Designing a helical minibinder against an ArsR-type helix-turn-helix protein

The site posed a problem of mixed chemistry: an aromatic ring and several aliphatic side chains, which favor burial, lay among acidic and basic groups, which need water or a polar partner. The target was an HTH arsR-type domain-containing protein from Actinomycetes, and the binder a 63-residue miniprotein with two helices at the interface. All structures and binding effects described here came from computation, not experiment.

Target sequence: MQFQSPEEYKVEVFRALGDPIRLDIMSRMIHSEEVACTDLERILPVSKSTISYHIKVLSGAGLVHVRKEGRNYFYRARRDIIDEHLPGLQDLIDAPR

Starting binder: SSMTREEQIAWLKKIYRFKRLGFELLERVYSSGKLSDEEAEELGEFIEFVIANALEKFRRAAQ

Here is the predicted structure of the unmutated complex.
């Protein structure tokens, strides 16, 4: 495991959010307490495997918690992590559509 | 319905405060020698992308 400074970690968060699909995913999670994988599959114009890839990137940056219940996947935004490291970001993502 | 003037000012302040924090981060990490020129440019592009998205949402909400 590689040591990262708090600033290097913030760089990873920006990289994780520098994609239109991932930013849309985060916006939906912030508006809802929990989002099912099947909900994202219905809404987003990408395959299930592409969604899984994007979730992996977000989870790897610590922005998303993944809960598995049987065959079903549920995603939550890690609001505590976002507020700690990038104060103000949640408000920007939570803006009305 | 449209945002009030006070709400518009508050939103713009949040957006530009976040922009400032992002570029302060970029400056510190780049000046420390931990980023190549290409990585610094990429990080700057990521920061601008996040800010541009927030400004777009603000413009739509203000209509």
């Amino acid at each position: 495991m590689q040591f990262q400074s708090p600033e290097e970690y913030k760089v990873e968060v920006f990289r994780a959010l520098g994609d239109p699909i991932r930013l849309d995913i985060m916006s939906r999670m912030i508006h809802s307490e929990e989002v099912a994988c099947t909900d994202l599959e219905r809404i987003l114009p990408v395959s299930k495997s592409t969604i899984s890839y994007h979730i992996k990137v977000l989870s790897g940056a610590g922005l998303v918690h993944v809960r598995k219940e049987g065959r079903n996947y549920f995603y939550r935004a890690r609001r505590d992590i976002i507020d700690e490291h990038l104060p103000g970001l949640q408000d920007l993502i939570d803006a009305p559509r | 319905s449209s945002m009030t003037r006070e709400e518009q000012i508050a939103w713009l302040k949040k957006i530009y405060r976040f922009k400032r924090l992002g570029f302060e981060l970029l400056e510190r990490v780049y000046s420390s020698g931990k980023l190549s020129d290409e990585e610094a440019e990429e990080l700057g592009e990521f920061i601008e992308f996040v800010i541009a998205n927030a400004l777009e949402k603000f413009r739509r909400a203000a209509q």

Each candidate carried one or two binder mutations and was compared with the incumbent, the best design up to that point.

1. Ile15→Met with Phe46→Tyr gave weaker predicted binding. Ile15, in the first helix, had packed against target Leu92, and Phe46, in the second, against target Phe14 and Gly18. The candidate could not be placed reliably, so neither the flexible methionine nor the added hydroxyl could be singled out.

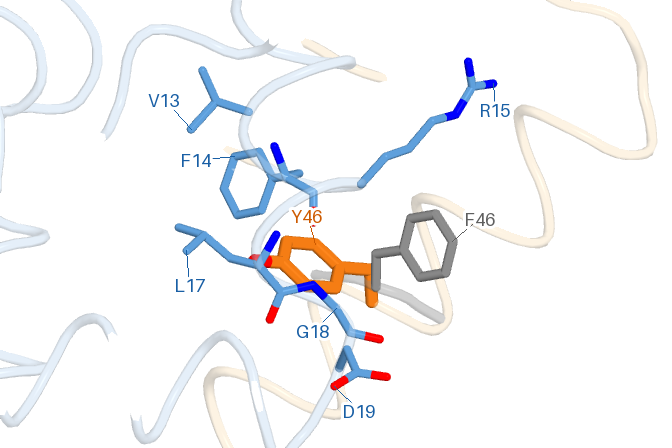
Phe46→Tyr overlaid on the incumbent's pose near target Phe14, Arg15 and Gly18, with the old side chain gray, the new one orange and target residues blue. Here and below, any dashes link polar atoms that lie close in one sampled model; the discussion ignores those that don't recur across predictions.

2. The predicted effect of Ile47→Trp and Phe49→Val was negative. In the second helix, Ile47 had only grazed target Phe14, while Phe49 had rested on target Pro20. Enlarging one side chain and shrinking the other left the binding mode uncertain.

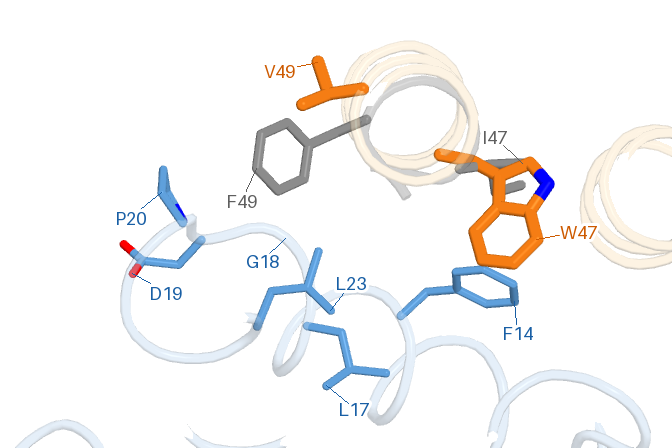
Phe49→Val and Ile47→Trp overlaid on the incumbent's pose near target Phe14 and Pro20.

3. A candidate bearing Ile15→Lys and Leu43→Phe underperformed in silico, with no dependable docking. A charge beside target Leu92 may have been costly, as may a rigid ring where the second helix's Leu43 had met target Phe14.

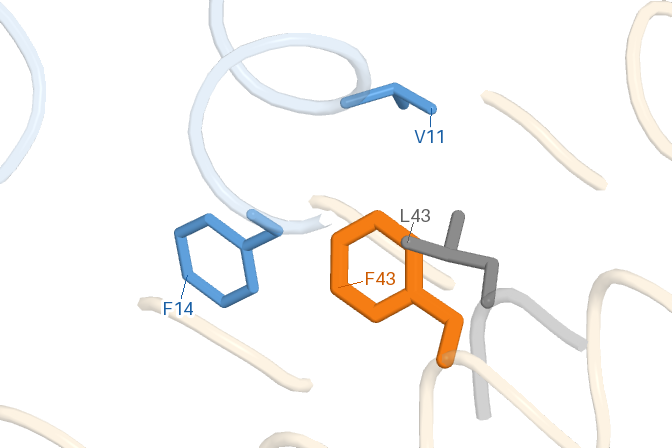
Leu43→Phe beside target Val11 and Phe14.

4. Arg28→Tyr plus Phe49→Gln was predicted to diminish binding. Tyrosine could not reproduce the first helix's salt bridge to target Glu7, and glutamine offered target Pro20 a polar group in place of a ring. No convincing complex emerged.

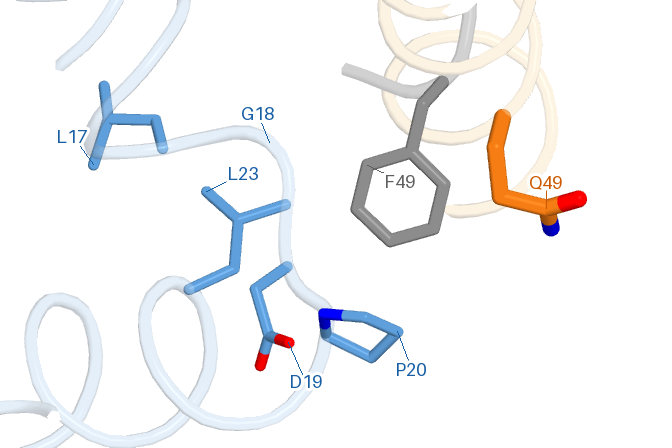
Phe49→Gln near target Gly18, Asp19 and Pro20.

5. Combining Phe49→His with Ala54→Trp produced a poorer predicted binder, of uncertain orientation. Ala54, in the second helix, had packed on target Leu92, where an indole may not have fitted, although the more polar ring near target Pro20 could also have contributed.

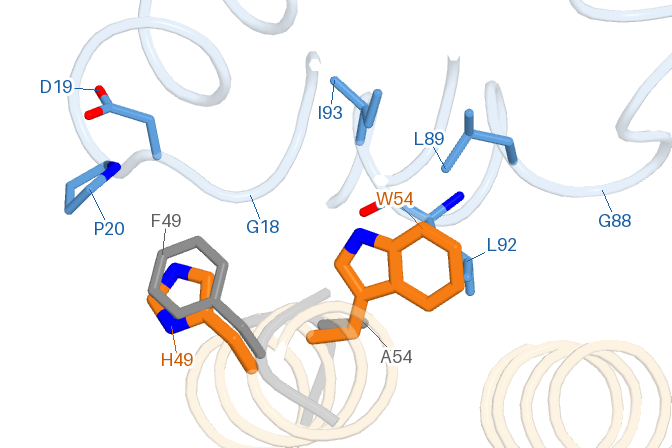
Ala54→Trp and Phe49→His overlaid on the incumbent's pose near target Leu92 and Pro20.

6. With Ile15→Tyr and Lys57→Ala, predicted binding was weaker and the pose unresolved. Tyrosine brought extra bulk to the contact with target Leu92, while alanine removed the second-helix amine that had hydrogen-bonded to the backbone of target Ile93.

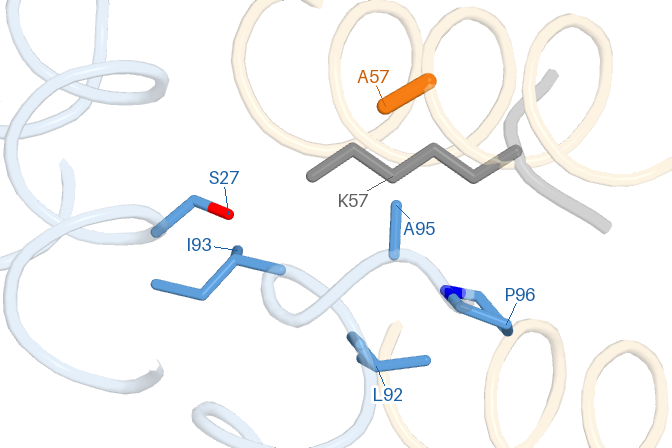
Lys57→Ala near target Leu92, Ile93 and Ala95.

7. Leu25→Ile and Ala61→Tyr left predicted binding essentially unchanged. In the first helix, the branched isoleucine kept target Lys10 but lost Phe14. Near the binder's C terminus, tyrosine exchanged alanine's contact with target Pro96 for packing on Ala95 and Arg97, hydrogen-bonding to the latter. Gain and loss may have cancelled, and neither mutation was retained.

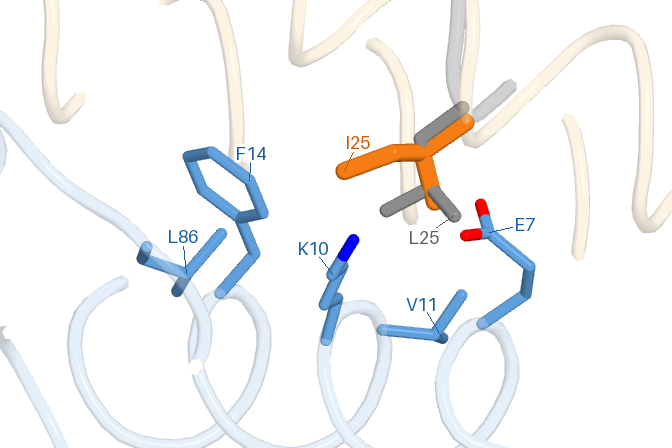
Leu25→Ile near target Lys10 and Phe14.

8. Leu43→Phe paired with Lys57→Tyr underperformed in silico. Aromatic rings replaced both the leucine against target Phe14 and the lysine bonded to the target's Ile93 backbone, and the model found no trustworthy arrangement.

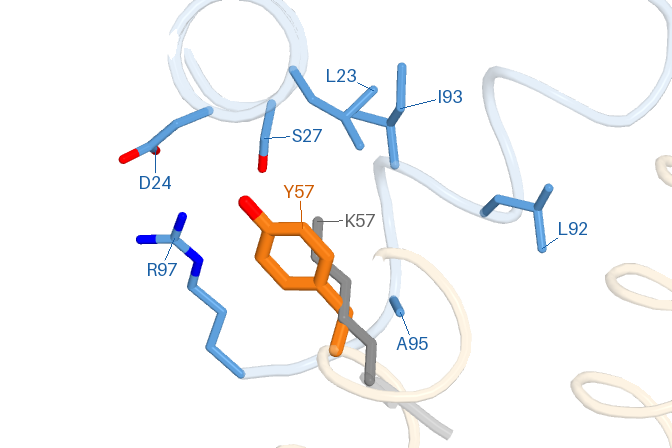
Lys57→Tyr near target Ser27, Ile93 and Arg97.

9. Arg17→Ile alone had a negative predicted effect. This first-helix arginine had scarcely reached target Pro87, so its contacts did not explain why the candidate lacked a well-defined pose.

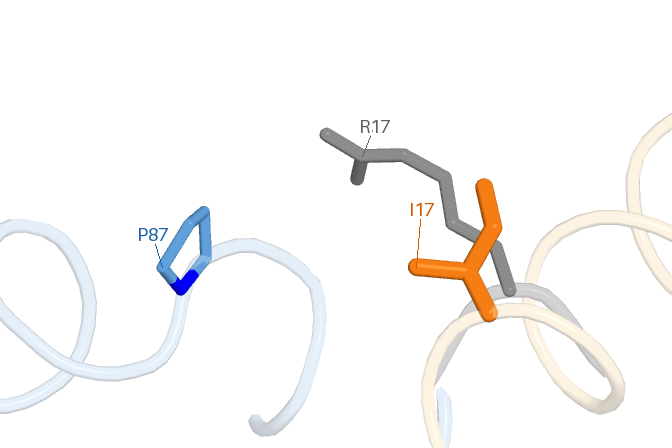
Arg17→Ile beside target Pro87.

10. Lys14→Met together with Glu39→Asp was predicted to diminish binding. Methionine could not maintain the first helix's salt bridge to target Asp91, and aspartate shortened a side chain that had only brushed target Arg15. The complex could not be modelled with confidence, and the starting design remained the incumbent.

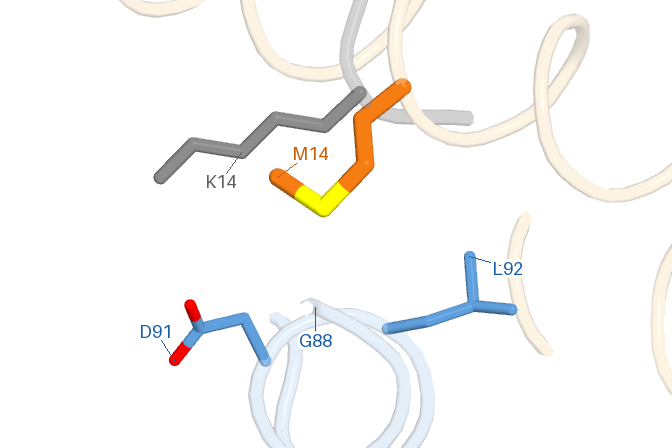
Lys14→Met near target Asp91 and Leu92.

11. Trp11→Arg made predicted binding stronger, and the candidate became the incumbent. The first-helix tryptophan had packed on target Asp91, Leu92 and Ala95, whereas arginine made only glancing contact with Asp91. Elsewhere, binder Lys57 gained a hydrogen bond to target Ser27, though it also approached the like-charged Arg97. Removing the indole may have let the binder settle differently; local contacts alone did not explain the gain.

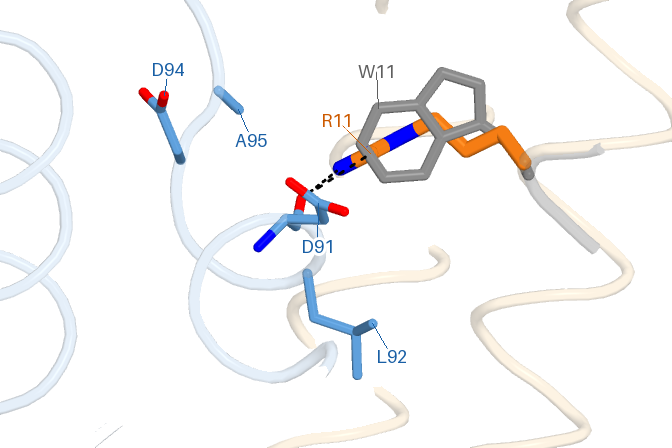
Trp11→Arg near target Asp91, Leu92 and Ala95.

12. Phe49→Ile with Lys57→Arg yielded a poorer predicted binder. In the incumbent, Phe49 had spanned target Gly18, Asp19, Pro20 and Leu23; isoleucine reached only Gly18. Arginine kept target Ser27 and Ala95 but lost the Ile93 backbone bond. A new salt bridge from binder Lys34 to target Glu8 apparently did not compensate.

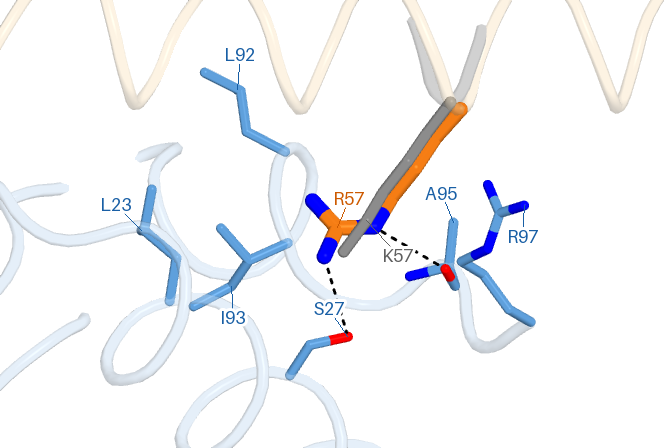
Lys57→Arg near target Ser27, Ile93 and Ala95.

13. Predicted binding was far weaker with Arg28→Ile and Leu43→Ile, and no credible pose remained. One mutation removed the salt bridge to target Glu7, along with a like-charge approach to Lys10. The other put a β-branched residue, less suited to helices, where leucine had packed on target Val11 and Phe14.

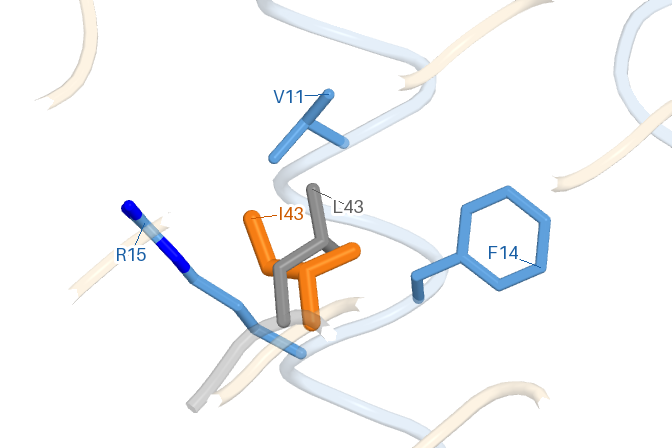
Leu43→Ile near target Val11 and Phe14.

14. Phe46→Asn with Lys57→Arg was predicted to boost binding greatly, and both were carried forward. Asparagine kept target Phe14 while giving up Arg15 and Gly18. Arginine retained target Ser27 and shifted its backbone hydrogen bond from Ile93 to Ala95. Salt bridges formed from binder Glu42 to target Arg15 and from binder Lys34 to target Glu7, and binder Lys14 packed on target Asp91. The smaller residue at 46 may have freed Arg15 to pair, but neither mutation was tested alone.

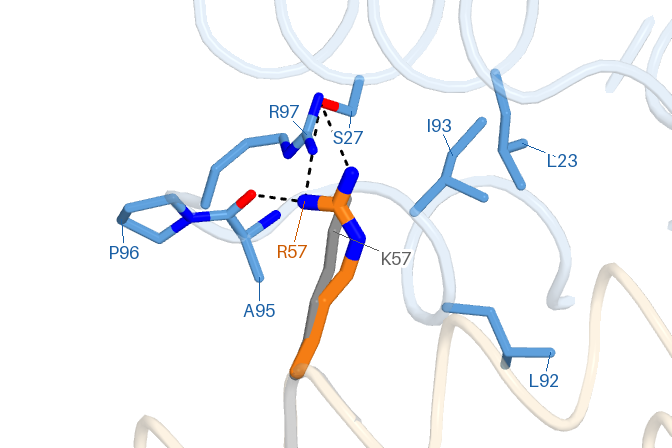
Lys57→Arg near target Ser27, Ala95 and Arg97.

15. Leu21→Trp and Phe49→Ile outperformed the incumbent in silico and were both retained. Leucine, in the first helix, had hardly reached target Leu86; the broad indole covered target Lys10, Phe14, Leu86 and Pro87. Isoleucine kept target Gly18 and Asp19 but lost Pro20 and Leu23. Binder Val50 took up target Leu23 and binder Leu35 met target Val11, while the Lys34 salt bridge and Lys14 packing lapsed. The tryptophan plausibly supplied the gain, though it was not isolated.

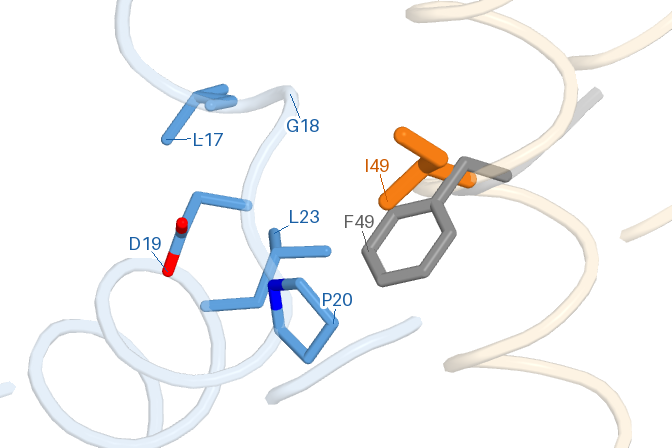
Phe49→Ile near target Gly18, Asp19, Pro20 and Leu23.

16. The predicted effect of Phe18→Trp with Glu42→Gln was negative. At this first-helix position, the larger ring kept target Phe14, Leu89 and Leu92 but traded Leu86 for Gly88. Binder Trp21 lost target Leu86 and Pro87, suggesting crowding between the indoles. Neutral glutamine forfeited the salt bridge to target Arg15, and scattered new packing did not appear to offset these losses.

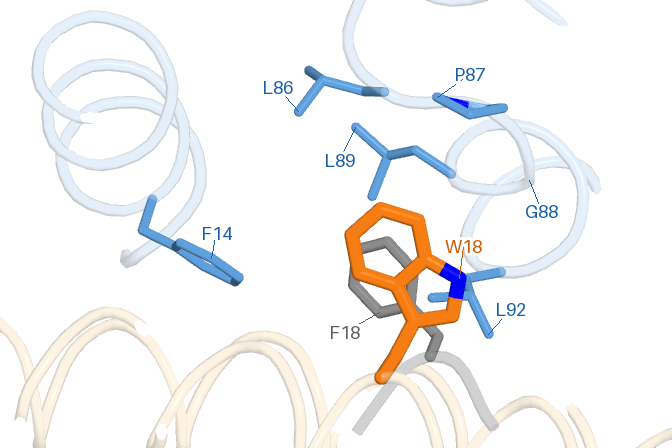
Phe18→Trp near target Phe14, Leu86, Leu89 and Leu92.

17. Phe18→Tyr plus Gly22→Ile gave a much poorer predicted binder. Tyrosine kept target Leu89 and Leu92 and met Gly88, but lost Phe14 and Leu86. Isoleucine packed on target Phe14, where glycine had made no steady contact, while binder Trp21 and Leu25 lost that ring and Trp21 also lost Pro87. The added bulk may have wedged the first helix away, despite a new bond from binder Arg11 to the target's Asp91 backbone.

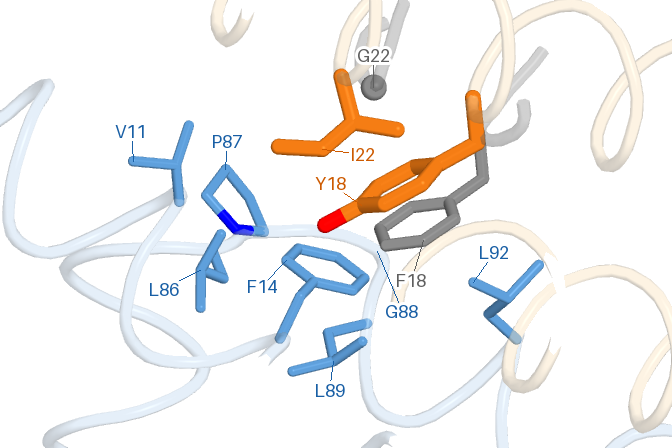
Phe18→Tyr and Gly22→Ile near target Phe14, Leu86 and Leu92.

The best design was candidate 15, carrying Trp11→Arg, Leu21→Trp, Phe46→Asn, Phe49→Ile and Lys57→Arg. It had a confidently modelled interface and far stronger predicted binding than the start.

Final binder: SSMTREEQIARLKKIYRFKRWGFELLERVYSSGKLSDEEAEELGENIEIVIANALERFRRAAQ

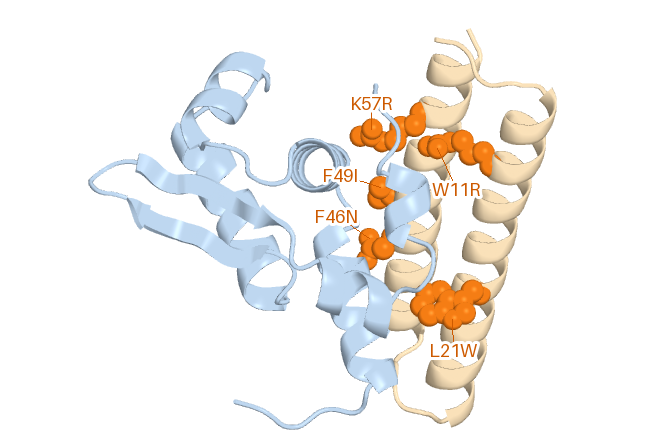
The final complex, with the target pale blue, the binder pale orange and mutated side chains as orange spheres.

The predictions favored a largely nonpolar enclosure of target Phe14, built from binder Phe18, Trp21, Leu25, Leu43, Ile47 and Val50, with the smaller, polar Asn46 alongside. Binder Phe18 also reached target Leu86, Leu89 and Leu92, the last flanked by binder Ile15 and Ala54. At the margins, they favored complementary charges: binder Lys14 against target Asp91, Arg28 against Glu7, and Glu42 against Arg15. A long hydrogen-bond donor at binder position 57 suited target Ser27.

The clearest features to avoid were tryptophan at binder position 11 and isoleucine at 17. Candidates that removed those three salt bridges, replaced Ile15, Phe18 or Leu43, or added bulk at 22, 47 or 54 were also predicted to bind more weakly, although each of these changes came paired with another.